Scientist: The binder covers a mostly helical surface, with adjoining loops, on the phage gp6-like head-tail connector protein from Intestinimonas butyriciproducens. The target is: MDADKLARLKAYMHAEDEEDGLLCSLYEAAVTYLSGAGISDTPARASLYELAAFGLTLGYYDEMRRTDQDNPRVEENPALRRIINQLKLGEPGVL

The starting nanobody is: EVQLVESGGGVVQPGGSLRLSCVASRITFRLAVMAWYRQTPGNQRDWLATILPTGKQYYADSVKGRFTVSRDNAKNTVYLQMNSLRPEDTALYYCRDLNLRYWGQGTLVTVSS

Co-folded model of the target and the binder:
């Protein structure tokens, strides 16, 4: 994960510097999921892809700190679902 | 449809051990981010542990040093080894796929004399 992307991720999540290793690991897991779903990171859709990867990363992070099921901040994220669906429809195998 | 099936729960004395299993179907398990939770008699589900596709593990402070999460990708299974069990560990235990956000049905662990 390059330094510019890490800085944008930390800004997106309002994360502190001492968590860089955790954030990199969670981001790698997000990219792994998107790749397994057949979603490619291309220049034409780099911003949309980054939103999907950052959204998944935030979801993992928040679930790791969750101790109250009555306050679902990331339980249902329709914006992330729409972004992932748009990326899938843009894949060459989806005509 | 995704199914997560927990097993291995039971009744055990304080200080005892149990190993929970969660078998996943209809997911690409080797790519999954898997986690364990428990629900105590306060109807709260607390996060316990997360294991990444790389095998990296993260734990809640309440179970660190006593519980170990692991995965076997060939069997589509995530495990929770629970040692030095205490009465406050009595709960319904759930696994979850954090990408798809499905819950399992849970397996009951009772720690009592």
């Amino acid at each position: 994960m390059d330094a510019d992307k890490l800085a944008r991720l930390k800004a997106y999540m309002h994360a502190e510097d001492e968590e860089d290793g955790l954030l990199c690991s969670l981001y790698e897991a997000a990219v792994t999921y998107l790749s397994g779903a057949g979603i490619s990171d291309t220049p034409a859709r780099a911003s949309l892809y980054e939103l999907a990867a950052f959204g998944l990363t935030l979801g993992y992070y928040d679930e790791m700190r969750r101790t109250d099921q009555d306050n679902p901040r990331v339980e249902e994220n329709p914006a992330l679902r729409r972004i992932i669906n748009q990326l899938k429809l843009g894949e060459p195998g989806v005509l | 449809e995704v199914q997560l099936v927990e097993s291995g729960g039971g009744v055990v004395q304080p200080g005892g051990s149990l190993r929970l299993s969660c078998v996943a179907s209809r997911i690409t398990f080797r790519l999954a981010v898997m986690a364990w939770y428990r629900q105590t008699p306060g109807n709260q589900r607390d996060w316990l542990a997360t294991i990444l596709p790389t095998g990296k593990q993260y734990y809640a402070d309440s179970v660190k040093g006593r519980f170990t999460v692991s995965r076997d990708n060939a069997k589509n299974t995530v495990y929770l080894q629970m040692n030095s069990l205490r009465p406050e560990d009595t709960a319904l235990y759930y696994c979850r796929d954090l990408n798809l956000r499905y819950w399992g049905q849970g397996t009951l662990v009772t720690v009592s004399s």

Colleague: Every structure and outcome here is computed, with nothing measured in a lab. Numbering runs sequentially along each chain, without an antibody scheme.

Scientist: In the binder's CDR3 loop, R96 forms a salt bridge with target E63 but lies near the positive R66. L98 touches target Y60 and E63, while N99 touches target Y33 and hydrogen-bonds to Y60. What would you expect R96G, L98I and N99L together to do to binding?

Colleague: Probably weaken it. In the altered pose, G96 has no steady partner, I98 meets target L26 and A29, and L99 touches Y60. The lost polar contacts may matter, but no single mutation can be blamed. The starting design remains the current lead.

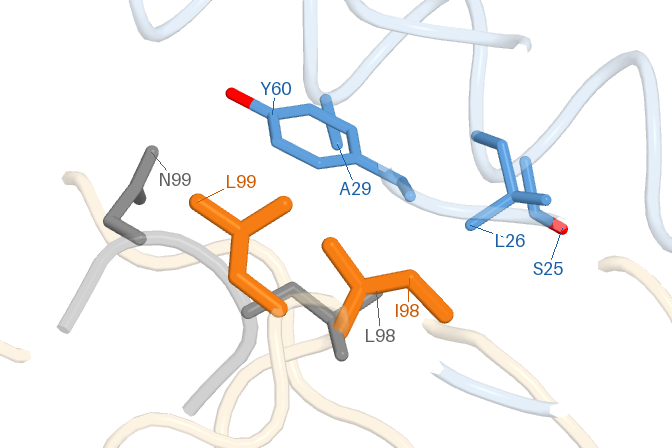
L98I and N99L near target L26, A29 and Y60, with old side chains gray, new ones orange and target residues blue. Each close-up shows one of several predicted models, with close polar atoms joined by dashes; the text follows the consensus of the predictions, so the two can differ.

Scientist: V33 in CDR1 rests on target Y60, L52 in CDR2 on S25 and L26, and R96 pairs with E63. Would V33I, L52W and R96A leave binding unaffected?

Colleague: No, predicted binding drops sharply, and no reliable pose emerges. Crowding, the missing salt bridge or both could be responsible.

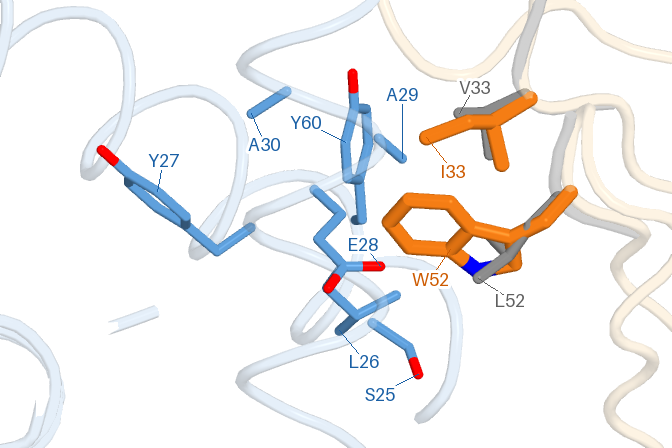
V33I and L52W near target S25, L26 and Y60.

Scientist: Does L52F alone, at that contact with target S25 and L26, leave affinity intact?

Colleague: No, modelled affinity falls steeply. The binder's placement is uncertain, so I can only infer that a rigid ring fits poorly where leucine lies against the helix.

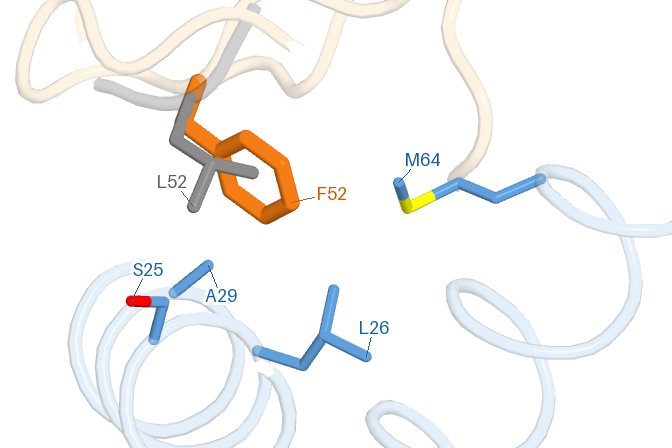
L52F near target S25, L26 and A29.

Scientist: How would you classify N99M, replacing the asparagine that touches target Y33 and hydrogen-bonds to Y60?

Colleague: Strongly detrimental in the prediction, with no dependable pose. Methionine is longer and lacks the amide, so it probably sacrifices that hydrogen bond.

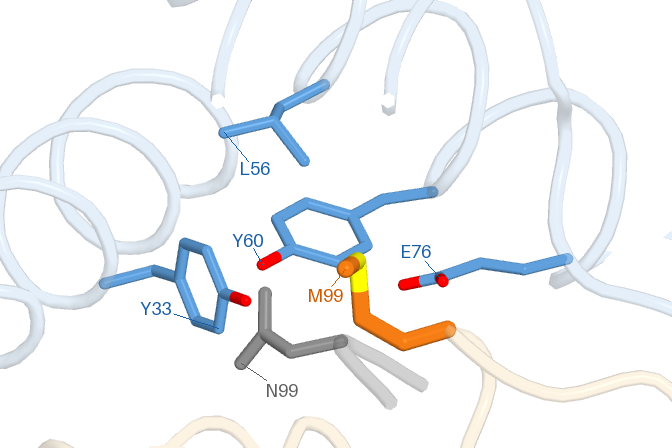
N99M near target Y33, L56 and Y60.

Scientist: P53 in CDR2 grazes target A29, L98 contacts Y60 and E63, and N99 bonds to Y60. What do you expect from P53V, L98R and N99F?

Colleague: Probably much weaker binding. The complex is too uncertain to read, though phenylalanine cannot supply asparagine's hydrogen bond, and either other mutation may contribute.

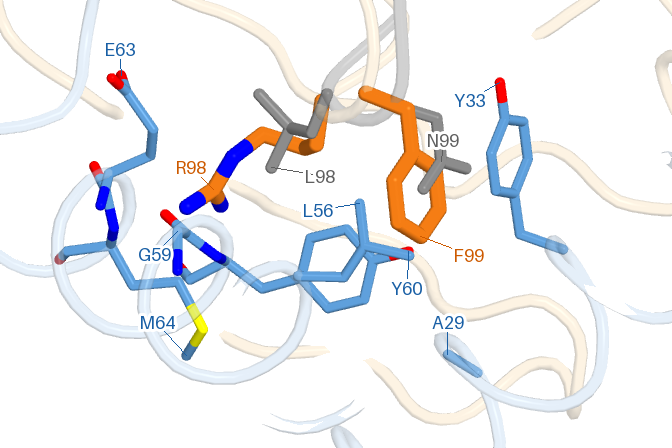
L98R and N99F near target Y33, Y60 and E63.

Scientist: K56 in CDR2 hydrogen-bonds to target S25. Is it true that K56R leaves binding unaffected?

Colleague: Yes, predicted binding is essentially unchanged. Arginine bonds to the same serine, suggesting that either long donor serves. The current lead keeps lysine.

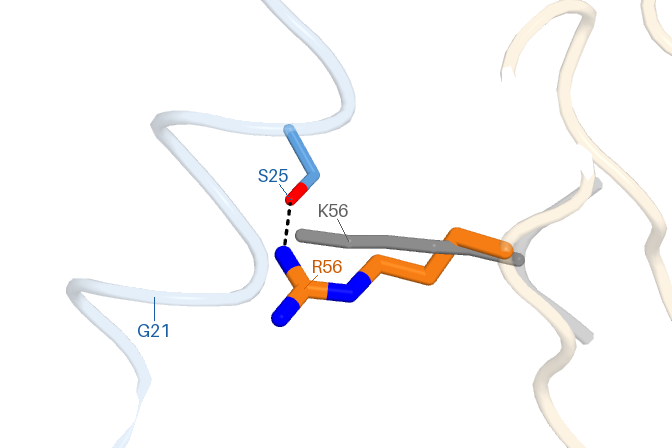
K56R near target G21 and S25.

Scientist: Binder V33 sits against target Y60. Does affinity survive V33L?

Colleague: No, computed affinity drops, and the pose becomes unreliable. Leucine may reach too far for the space beside that ring.

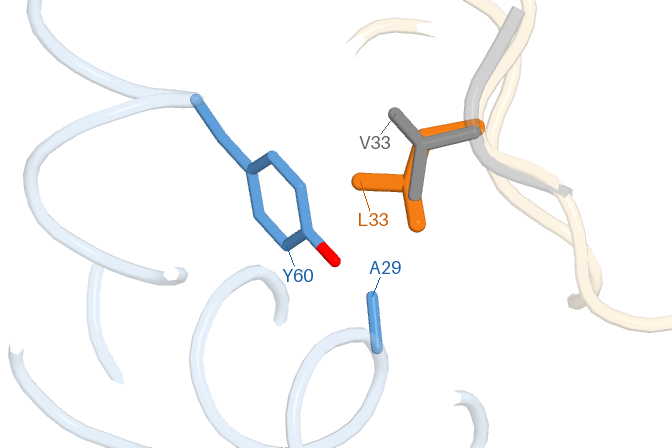
V33L near target A29 and Y60.

Scientist: L52 touches target S25 and L26, L98 touches Y60 and E63, and R101 in CDR3 forms a salt bridge with E63. Are L52H, L98F and R101K together enhancing, neutral or detrimental?

Colleague: Predicted to be severely detrimental, with no convincing arrangement. Lysine keeps the charge, so the rings replacing both leucines are plausible causes, but this step cannot separate them.

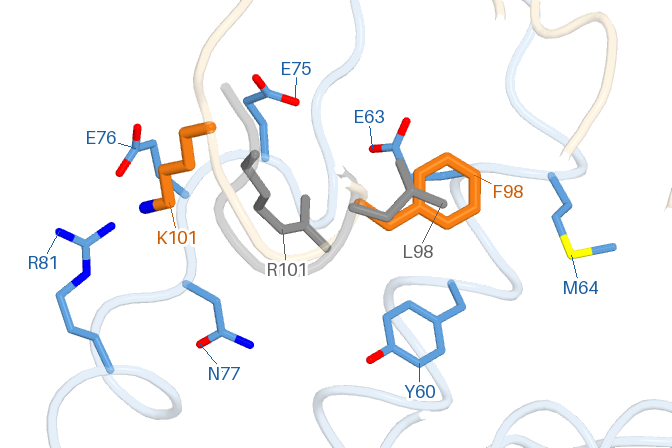
L98F and R101K near target Y60, E63 and E75.

Scientist: What should R101Y alone do, given that arginine's pairing with target E63?

Colleague: Probably strengthen binding, so this becomes the current lead. Y101 lies against target E75 and E76, and binder N99 gains a backbone hydrogen bond to target R81. The ring may offer that loop a broad packing surface while R96 remains available for E63.

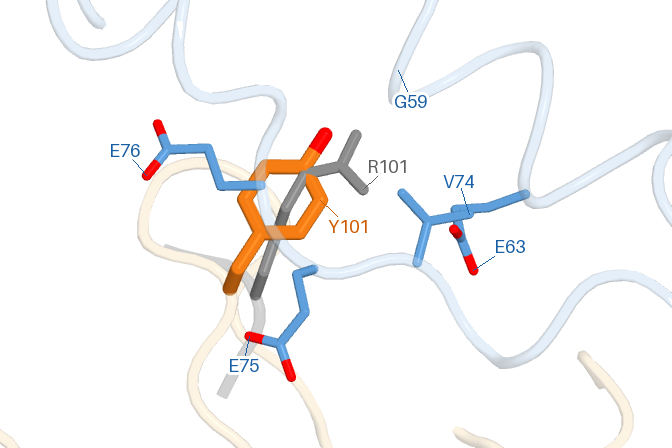
R101Y near target E63, E75 and E76.

Scientist: Binder A32 in CDR1 has no steady target contact. Would A32I leave binding as it is?

Colleague: No, binding is predicted to rise, and the current lead adopts it. I32 reaches target Y33, probably covering the ring with its larger hydrophobic side chain. Binder Y37 and Y101 also gain contacts with target R73 and N77, respectively, though the bond to R81 goes.

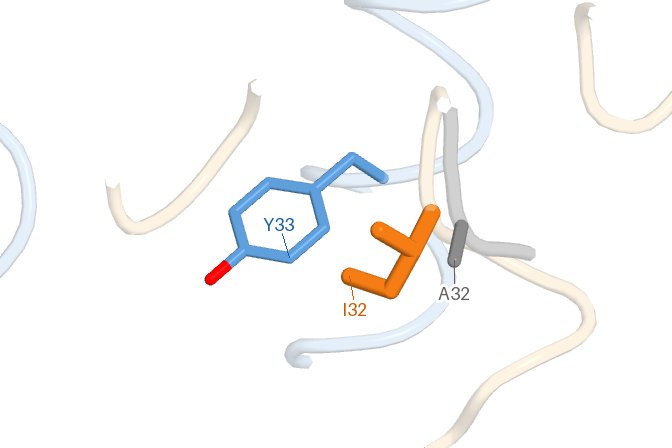
A32I near target Y33.

Scientist: T50 in CDR2 touches target M64. Does T50F preserve affinity?

Colleague: No, modelled affinity drops. F50 reaches target L26 as well as M64, and binder P53 meets T32. However, Y101 loses target N77, and binder W103 loses a hydrogen bond to E75. Extra bulk here may shift the binder away from that loop.

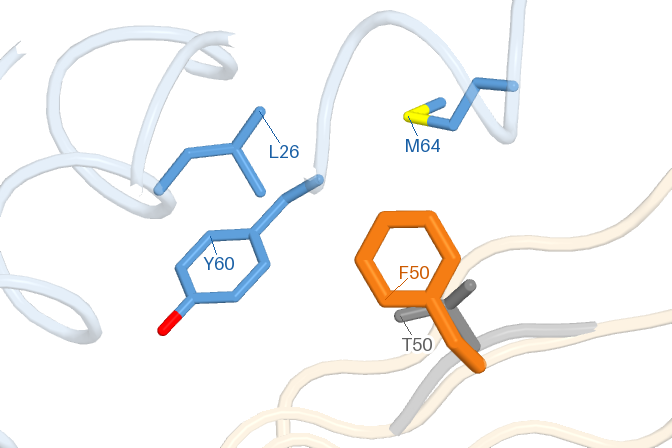
T50F near target L26, Y60 and M64.

Scientist: L31 in CDR1 now contacts target T32, Y33 and G36, L52 contacts S25 and L26, and Y101 spans E75 to N77. How would you classify L31Q, L52F and Y101L?

Colleague: Heavily detrimental to predicted affinity, without a trustworthy pose. L52F did similar damage alone and may suffice, leaving the other two unresolved.

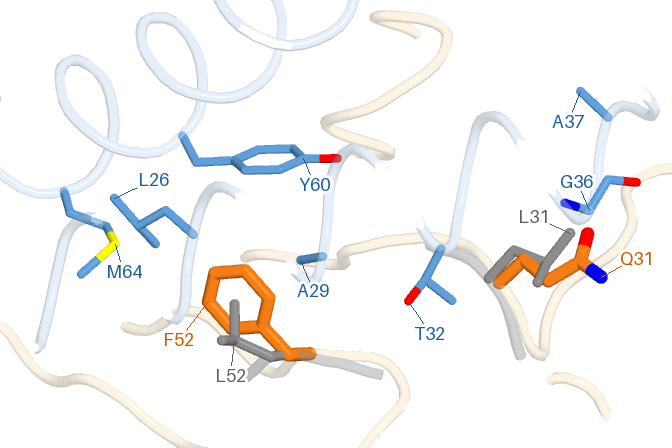
L31Q and L52F near target L26, T32 and G36.

Scientist: L31 has those same contacts, N99 touches target Y33 and bonds to Y60, and its neighbour L100 just brushes Y33. What would you expect from L31Y, N99D and L100Q?

Colleague: Probably stronger binding, and all three enter the current lead. Y31 touches target T32 and G36, D99 keeps asparagine's contacts and hydrogen bond, and Q100 settles against Y33. Binder L52 gains target A29 and P53 gains T32, while framework contacts with target R73 and E75 disappear. Closer seating along the helix may explain it, but the credit belongs to the set.

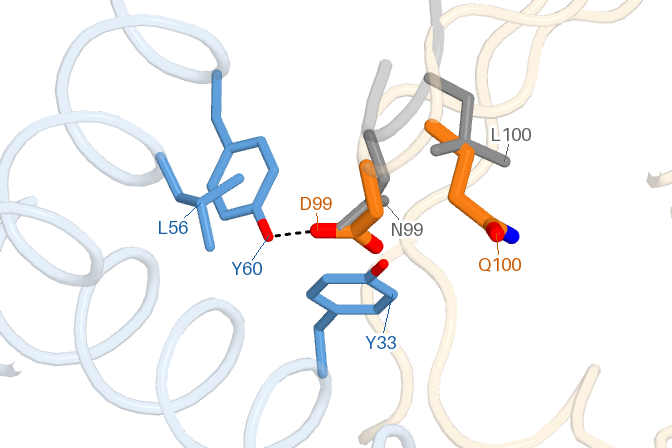
N99D and L100Q near target Y33, L56 and Y60.

Scientist: Binder L98 now rests on target Y60. Is binding indifferent to L98F?

Colleague: No, predicted binding drops greatly. F98 touches target Y60, E63 and M64, and the framework gains contacts with E63 and Q69. Meanwhile, L52 loses target A29 and Q100 loses Y33. The ring may pry the binder off that helix, though the contacts hardly explain so large a loss.

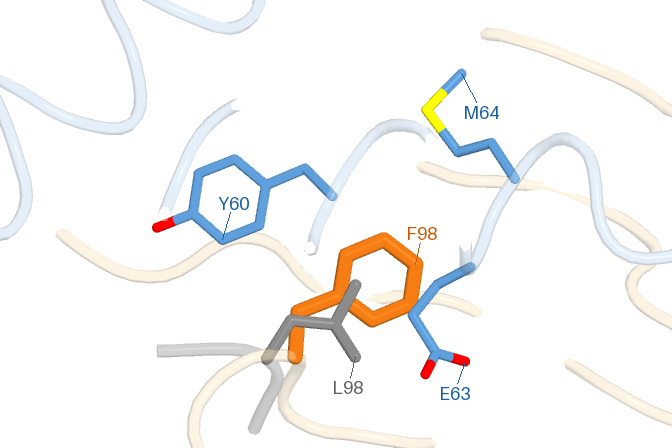
L98F near target Y60, E63 and M64.

Scientist: Does L98R, at the same contact with target Y60, leave affinity intact?

Colleague: No, computed affinity plunges, with no credible pose. A long, charged side chain probably suits this packed site poorly.

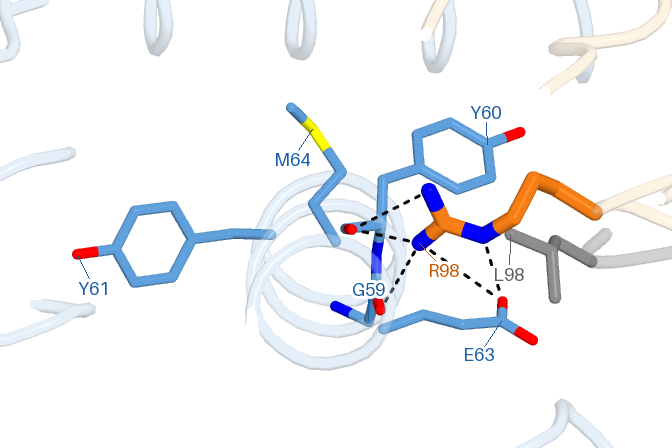
L98R near target Y60, E63 and M64.

Scientist: How would you classify V33A, shortening the binder valine that touches target Y60?

Colleague: Strongly detrimental to predicted affinity, and the placement is uncertain. Alanine may leave a gap. Since leucine also fares worse, the site seems to need valine's size and shape.

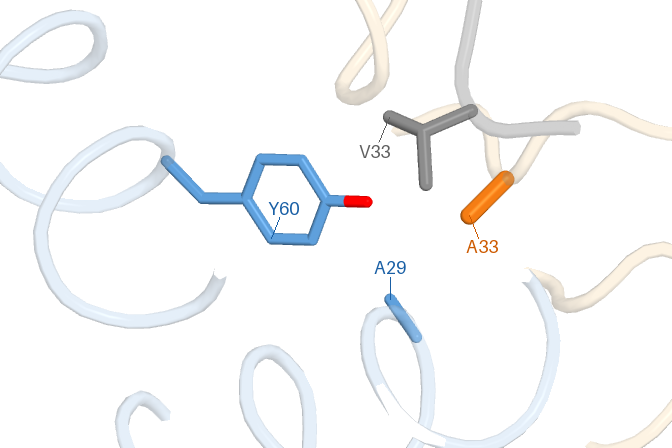
V33A near target A29 and Y60.

Scientist: Which design is best overall?

Colleague: The one carrying L31Y, A32I, N99D, L100Q and R101Y, with a confidently modelled interface and predicted binding far better than at the start: EVQLVESGGGVVQPGGSLRLSCVASRITFRYIVMAWYRQTPGNQRDWLATILPTGKQYYADSVKGRFTVSRDNAKNTVYLQMNSLRPEDTALYYCRDLDQYYWGQGTLVTVSS

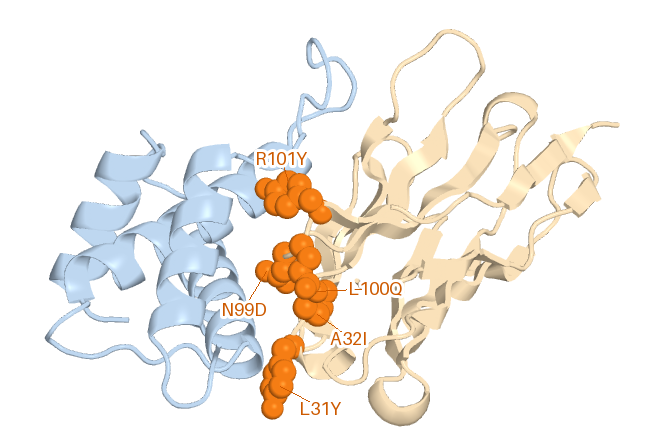
The final complex, with the target pale blue, the binder pale orange and the mutated side chains as orange spheres.

Scientist: What does this target want from a binder?

Colleague: The predictions favor closely fitted aliphatic side chains: binder V33 and L98 against target Y60, L52 against S25, L26 and A29, and I32 against Y33. Binder position 99 seems to need a short polar residue, asparagine or aspartate, that hydrogen-bonds to target Y60.

Around that core, the favored design pairs R96 and Y37 with target E63, and covers target M64 with W47, T50 and Y58. Tyrosine at binder position 101 suits the target's E75 and E76, and lysine or arginine at 56 serves its S25. Y31 and Q100 are supported only together with D99.

The predictions argue against rings at binder positions 50, 52 and 98, arginine at 98, nonpolar replacements at 99, and resizing V33. Added bulk is favored at 32, where alanine makes no steady contact, but tends to be costly where the core is already packed.